# Binder against an Alphaproteobacterial response regulator: design log

The site on this target is a greasy strip with charged edges. Leucines from two helices, along with a short loop, form a surface that should reward nonpolar side chains of the right size. Around it sit an arginine and several acids, which can pair with a binder's charges or repel them. A binder has to fill the strip without setting like charges against each other.

The target is a response regulator from Alphaproteobacteria, possibly one domain of it. The binder is a 69-residue minibinder. Nobody has tested these proteins at the bench: the structures and the effects described here both come from a structure prediction model.

Target sequence: MQKKILIVEDNALNLRLFNDLLAAEGYDTVTSNGEGDIAGLARTTRPDLIVMDMRLAQNDGLETTRRIKRDETTRAIPVIAITGCAMAGDEERIMATGCADYLTKPVTLQGFLSSVRRHMH

Starting binder: MEEVLRRLEKWNPTPEERRLVRIFVERDFKLAEEMGLGEEEMPDFMEFLLALTIHKLHLARRRGVPFQP

Structure prediction before any mutation:
Amino acid sequence: MQKKILIVEDNALNLRLFNDLLAAEGYDTVTSNGEGDIAGLARTTRPDLIVMDMRLAQNDGLETTRRIKRDETTRAIPVIAITGCAMAGDEERIMATGCADYLTKPVTLQGFLSSVRRHMH
Amino acid sequence: MEEVLRRLEKWNPTPEERRLVRIFVERDFKLAEEMGLGEEEMPDFMEFLLALTIHKLHLARRRGVPFQP
């Protein structure tokens, strides 16, 4: 059975790159530009892993992750956070939401794939 | 854009592989310009795009299929 990844990113260029990479790796992908009910999308699509850009124009990626982790139907889904900030305290705030991992921008291809593979059940 | 093509050469692309990379990288570079990607952000975008292009080339060669960027 093909593993499914939900990619949440409001930057169309990044979304395209991540989707293209993960599809080339053989994953089924669901994309979101970060608008609307992302936690609801996770419930209905039931991905095996979520890649979440923490800076979304319309929503707060941290709060969205908290919602996913509070919901018994989705809380087991590993979330990999992508962040533009590596300042002191940011890692702690991100990991406190229940993320499995976080990646700082600029994201490298190998770092991205390694994290996905490491956390894919 | 020309940097991506120049770095691709060390992977010995066939003429068809080079042609396809040019078409698709030019498309993505144009899209980045149209969306207003700044001078500070463009190098990171292009670096990821290069890495992705090379990755797909290696996948195609490993799988014994034509390259599809």

In the starting model, binder helices 2 and 3 cover the site. F45, F48, L52 and H55 on helix 3 lie along target L13, L17, L21 and L109. On helix 2, L31 and M35 cover target L13, while D28 forms a salt bridge with target R16. Each step below makes one change to the baseline, the best design so far.

## Step 1: R27->D

R27 is on binder helix 2, close to target R16, so two positive charges face each other. The change to aspartate reverses the binder's charge. The model sees no clear difference, and the baseline stays as it was. D27 makes only marginal contact with R16, which may be why removing the repulsion counts for little here.

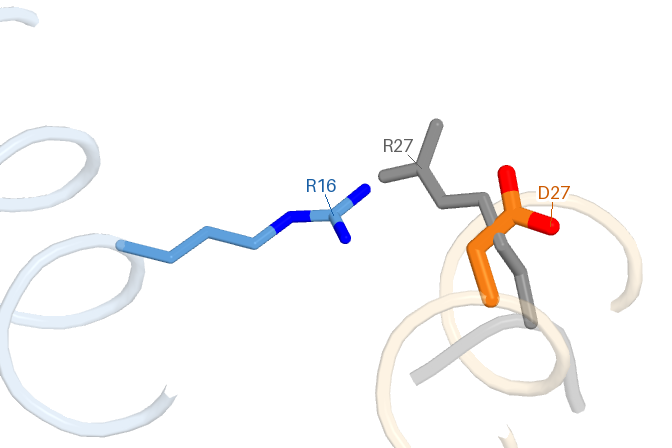
Close-up of R27->D near target R16, with the old side chain in gray, the new one in orange and the target in blue. Dashes in these pictures mark polar contacts in a single prediction; the discussion ignores those that don't recur across predictions.

## Step 2: P43->R

P43 sits at the start of binder helix 3 and has no steady contact with the target. The change swaps a rigid, nonpolar residue for a long, positively charged one. It is predicted to bind better, and R43 joins the baseline. Yet R43 has no steady target contact either, and M35 loses its contact with target A12. The contacts do not explain the gain.

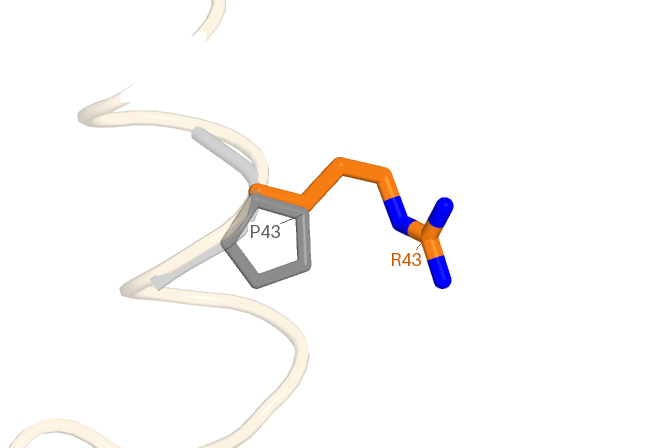
Close-up of P43->R, with no target residue close enough to be drawn.

## Step 3: L31->A

L31, on binder helix 2, rests against target L13. Alanine keeps the position nonpolar but removes most of the side chain. The prediction is level with the baseline, which is kept. A31 hardly reaches L13, so this contact probably contributes little on its own.

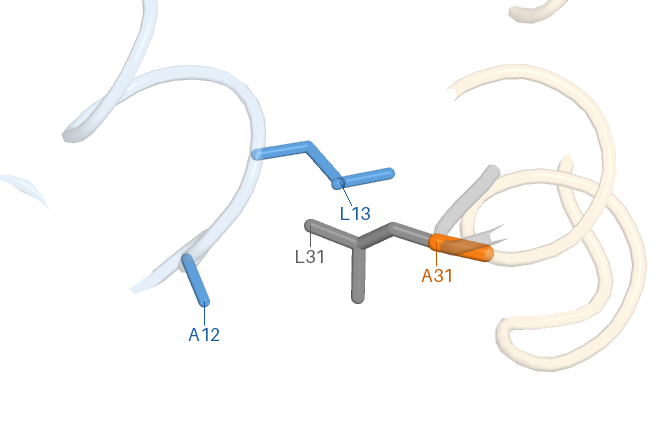
Close-up of L31->A beside target A12 and L13.

## Step 4: K56->E

K56, on binder helix 3, forms a salt bridge with target D20. Glutamate reverses the charge at that spot. The result is a large predicted loss, and the change is dropped. The model no longer gives a dependable placement for the binder, so no new contacts can be read. A likely reason is that an acid here would face D20 with the same charge.

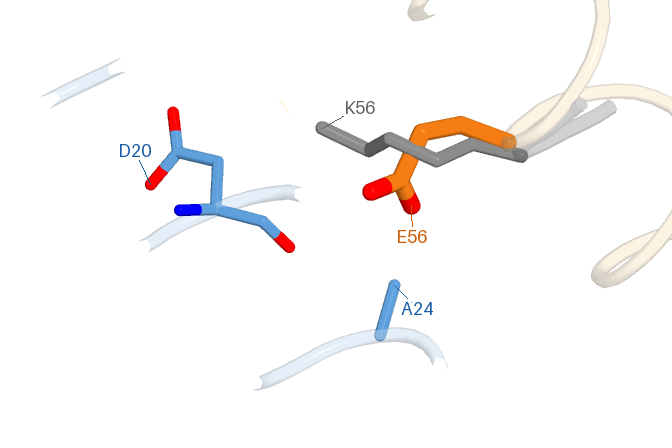
Close-up of K56->E near target D20 and A24.

## Step 5: F48->S

F48 lies mid-way along binder helix 3, against target L17, F18, L21, V107, T108 and L109. Serine is small and polar. This change is predicted to bind far worse, and F48 stays. The binding arrangement is no longer modelled reliably. Serine probably offers too little nonpolar surface to replace the phenylalanine.

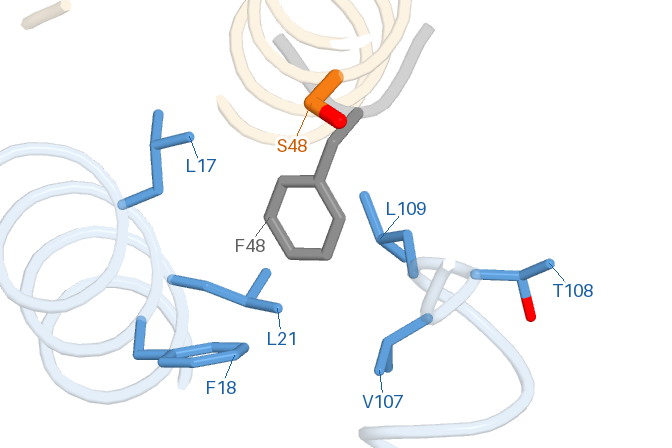
Close-up of F48->S with target L17, F18, L21, V107, T108 and L109.

## Step 6: D44->N

D44, near the start of binder helix 3, lies against target P106. Asparagine is nearly the same size but carries no charge. The prediction barely moves, and the baseline keeps D44. N44 still touches P106, which suggests that the negative charge does little work at this position.

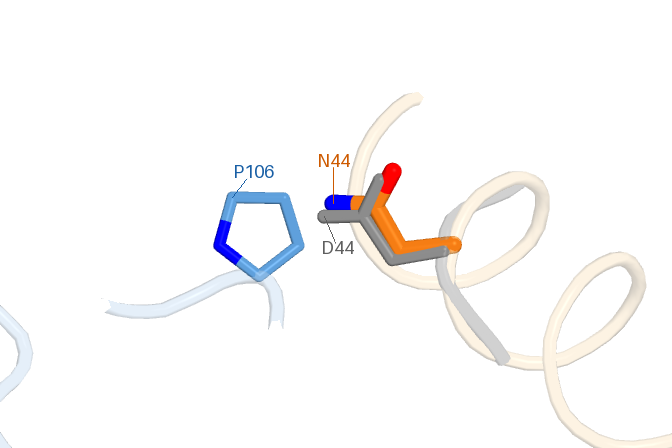
Close-up of D44->N beside target P106.

## Step 7: L31->E

Back at L31 on helix 2, which covers target L13, the change is now to a long, acidic side chain. Again the outcome is roughly even, and L31 remains. E31 keeps the contact with L13 and adds a salt bridge with target R16. The new charge pair may simply offset the cost of giving up a nonpolar side chain.

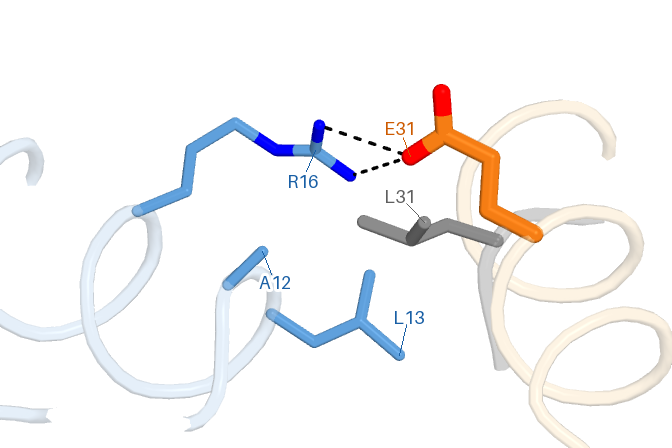
Close-up of L31->E near target A12, L13 and R16.

## Step 8: L52->F

L52, one helical turn after F48 on binder helix 3, touches target L17, L21 and L109. Phenylalanine is also nonpolar, but bulkier. The model predicts a large loss, so leucine stays. With no trustworthy placement of the binder, the new contacts are unknown. The extra bulk may be more than this part of the interface can take.

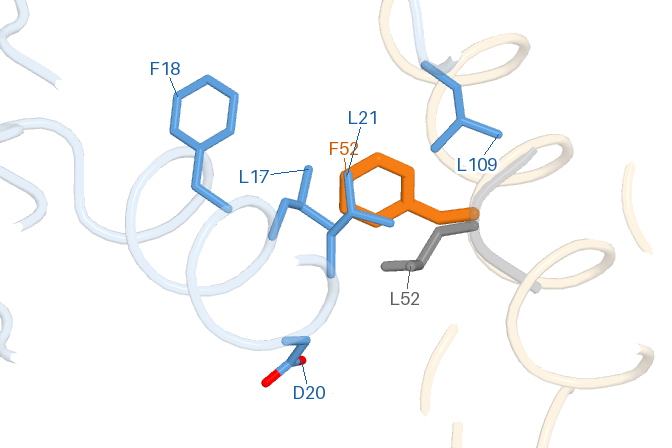
Close-up of L52->F with target L17, F18, D20, L21 and L109.

## Step 9: L31->M

This change gives helix 2 a more flexible nonpolar side chain in place of L31, which rests on target L13. There is no meaningful predicted difference, and the baseline is unchanged. M31 makes the same contact with L13, as might be expected from two nonpolar side chains of similar size.

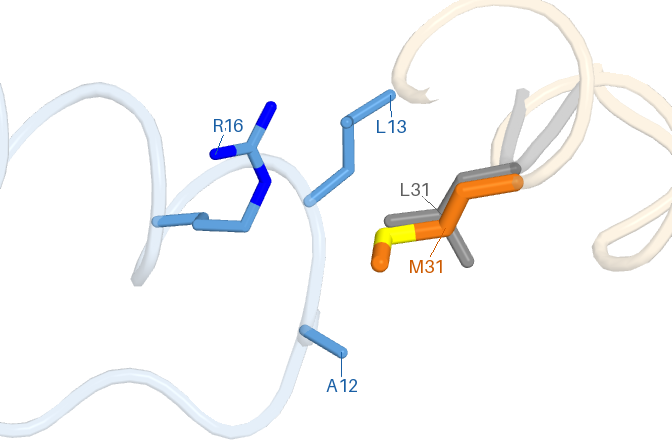
Close-up of L31->M near target A12, L13 and R16.

## Step 10: F48->M

F48 on helix 3 still spans target L17, F18, L21, V107, T108 and L109. Methionine is nonpolar and long, but not aromatic. It is predicted to bind much worse and is not kept. M48 holds on to only T108 and L109, L52 loses L109, and K56 ends up close to the like charge of target R16. Methionine apparently cannot cover the surface that the aromatic ring does.

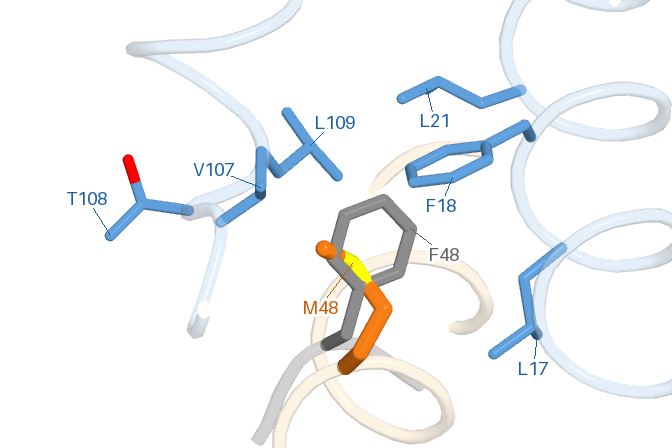
Close-up of F48->M with target L17, F18, L21, V107, T108 and L109.

## Step 11: F48->I

Here the same phenylalanine, with the same six target neighbors, becomes isoleucine, which is nonpolar, branched and smaller. The predicted loss is again large, and F48 stays. The model does not settle on a reliable bound arrangement. Together with serine and methionine, this suggests that the position needs the size and shape of an aromatic ring, beyond being nonpolar.

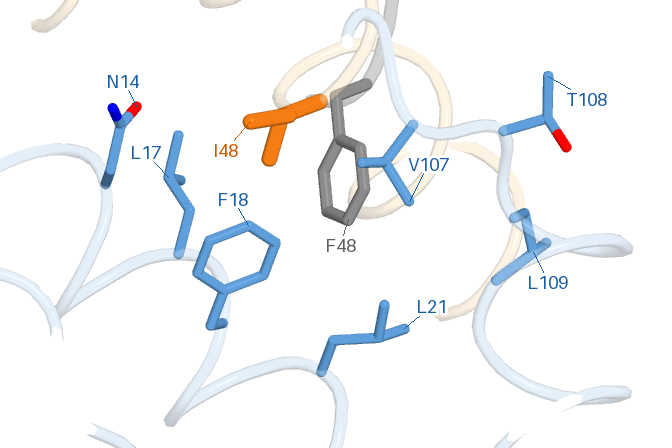
Close-up of F48->I with target N14, L17, F18, L21, V107, T108 and L109.

## Step 12: R27->D, repeated

The change from step 1 returns, this time with R43 in the baseline. R27 on helix 2 still sits near the like charge of target R16. Now the model predicts a gain, and D27 is carried forward. D27 itself hardly touches R16, but L31 now contacts R16 and K56 reaches target A24. Relief from repulsion is a plausible reason, though the contacts do not show why it helps here and not in step 1.

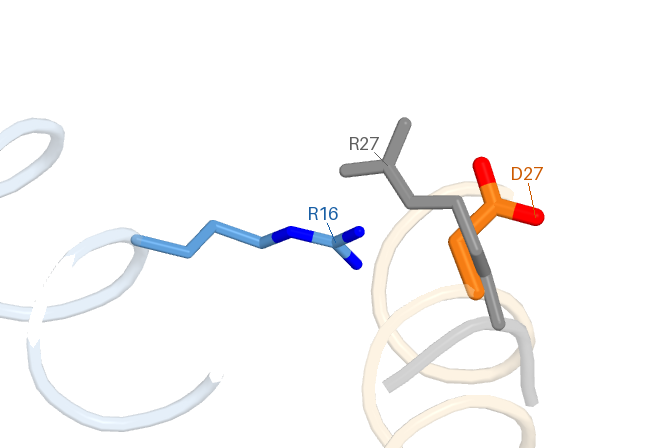
Close-up of R27->D near target R16, on the baseline that carries R43.

## Step 13: F48->W

F48 on helix 3 contacts target L17, F18, V107, T108 and L109 in this baseline. Tryptophan keeps the aromatic character and adds size. It is predicted to bind worse, though the loss is smaller than with the other changes at this position. W48 touches all of those residues plus L21 and F112, while D44 loses P106 and K56 loses A24. The larger ring system may crowd its neighbors out of place.

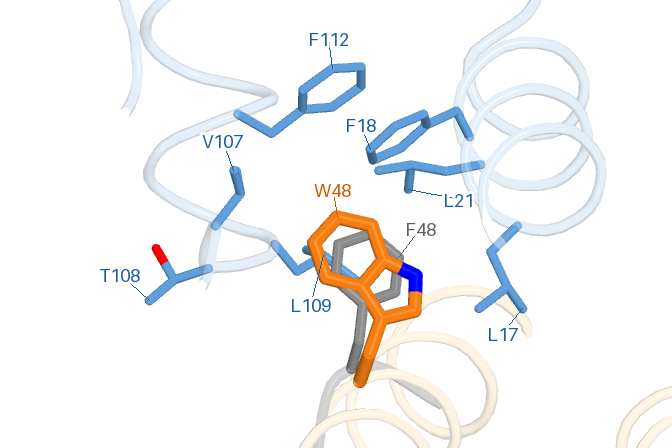
Close-up of F48->W with target L17, F18, L21, V107, T108, L109 and F112.

## Step 14: D28->Y

D28, on binder helix 2, holds a salt bridge with target R16. Tyrosine gives up that charge for an aromatic ring with a hydroxyl group. The change is predicted to bind better and enters the baseline. Y28 lies against target L13, R16, L17 and D20, and its side chain hydrogen-bonds to D20 and to the backbone of R16 and L17. Nearby, A32 and L37 gain contact with L13. A side chain that is both nonpolar and able to hydrogen-bond seems to suit this mixed patch better than a lone charge.

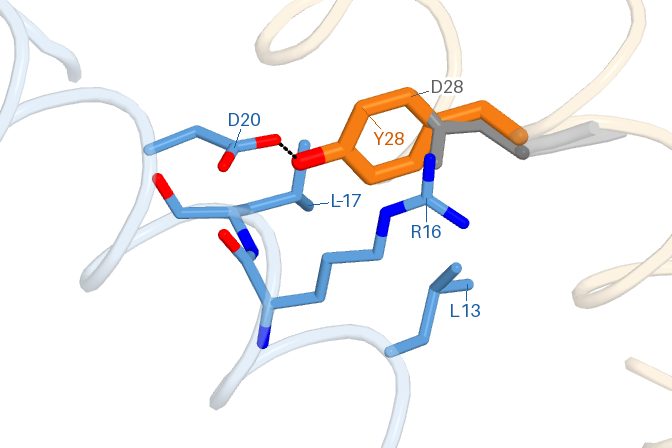
Close-up of D28->Y with target L13, R16, L17 and D20.

## Step 15: F24->L

F24, one turn before Y28 on binder helix 2, only grazes target D20. Leucine is smaller and not aromatic. The model rates the two about equally, and F24 is kept. L24 grazes D20 in the same way. K56 regains its salt bridge with D20, but Y28 loses its hydrogen bond to the L17 backbone, so these shifts may cancel out.

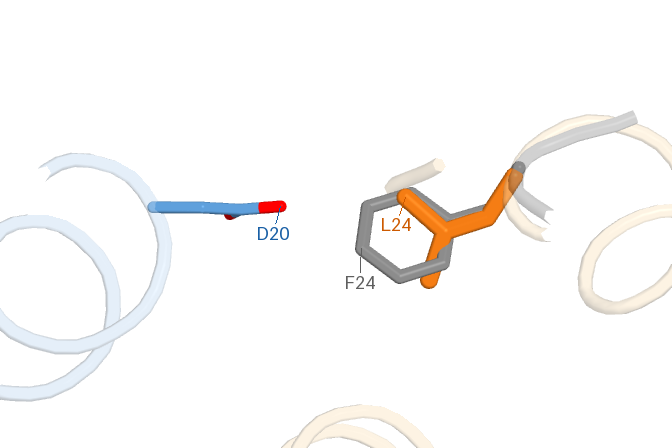
Close-up of F24->L near target D20.

## Step 16: L37->I

L37, in the loop between binder helices 2 and 3, rests on target L13. Isoleucine is equally nonpolar but branched differently. The prediction holds steady, and L37 stays. I37 has little contact with L13, while E41 gains a hydrogen bond to target N11, which may make up for it.

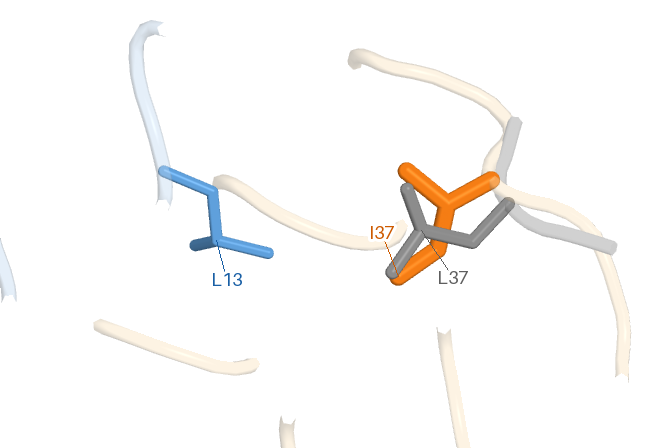
Close-up of L37->I beside target L13.

## The final design

The best design is the baseline from step 14, carrying P43->R, R27->D and D28->Y. It is predicted to bind far better than the starting binder, and its interface is modelled with confidence. D27 now forms a salt bridge with target R16.

Final binder: MEEVLRRLEKWNPTPEERRLVRIFVEDYFKLAEEMGLGEEEMRDFMEFLLALTIHKLHLARRRGVPFQP

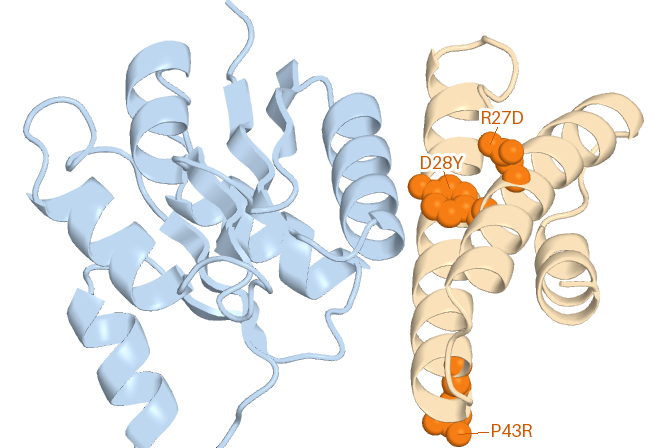
The whole final complex, with the target in pale blue, the binder in pale orange and the changed side chains as orange spheres.

## What this target wants from a binder

The predictions favor a nonpolar core on binder helix 3, fitted closely to the target's leucines. Position 48 is the most demanding one tested: it favors phenylalanine, with serine, methionine and isoleucine far worse and the larger tryptophan also worse. Position 52 favors leucine over phenylalanine, so extra bulk there is best avoided. Position 56 favors lysine near target D20, and an acid there is a poor choice.

On helix 2, the predictions favor tyrosine at 28, where it meets both nonpolar and polar parts of the target. Aspartate at 27 suits the neighborhood of target R16, although its benefit appeared only once R43 was present. Arginine at 43 is also favored, for reasons the contacts leave open.

Other positions are forgiving. Position 31 accepts leucine, alanine, methionine or glutamate, and the single changes tried at 24, 37 and 44 made little difference. F45, H55, L59 and R63 also touch the target in the final model, but they were never varied, so their importance remains untested.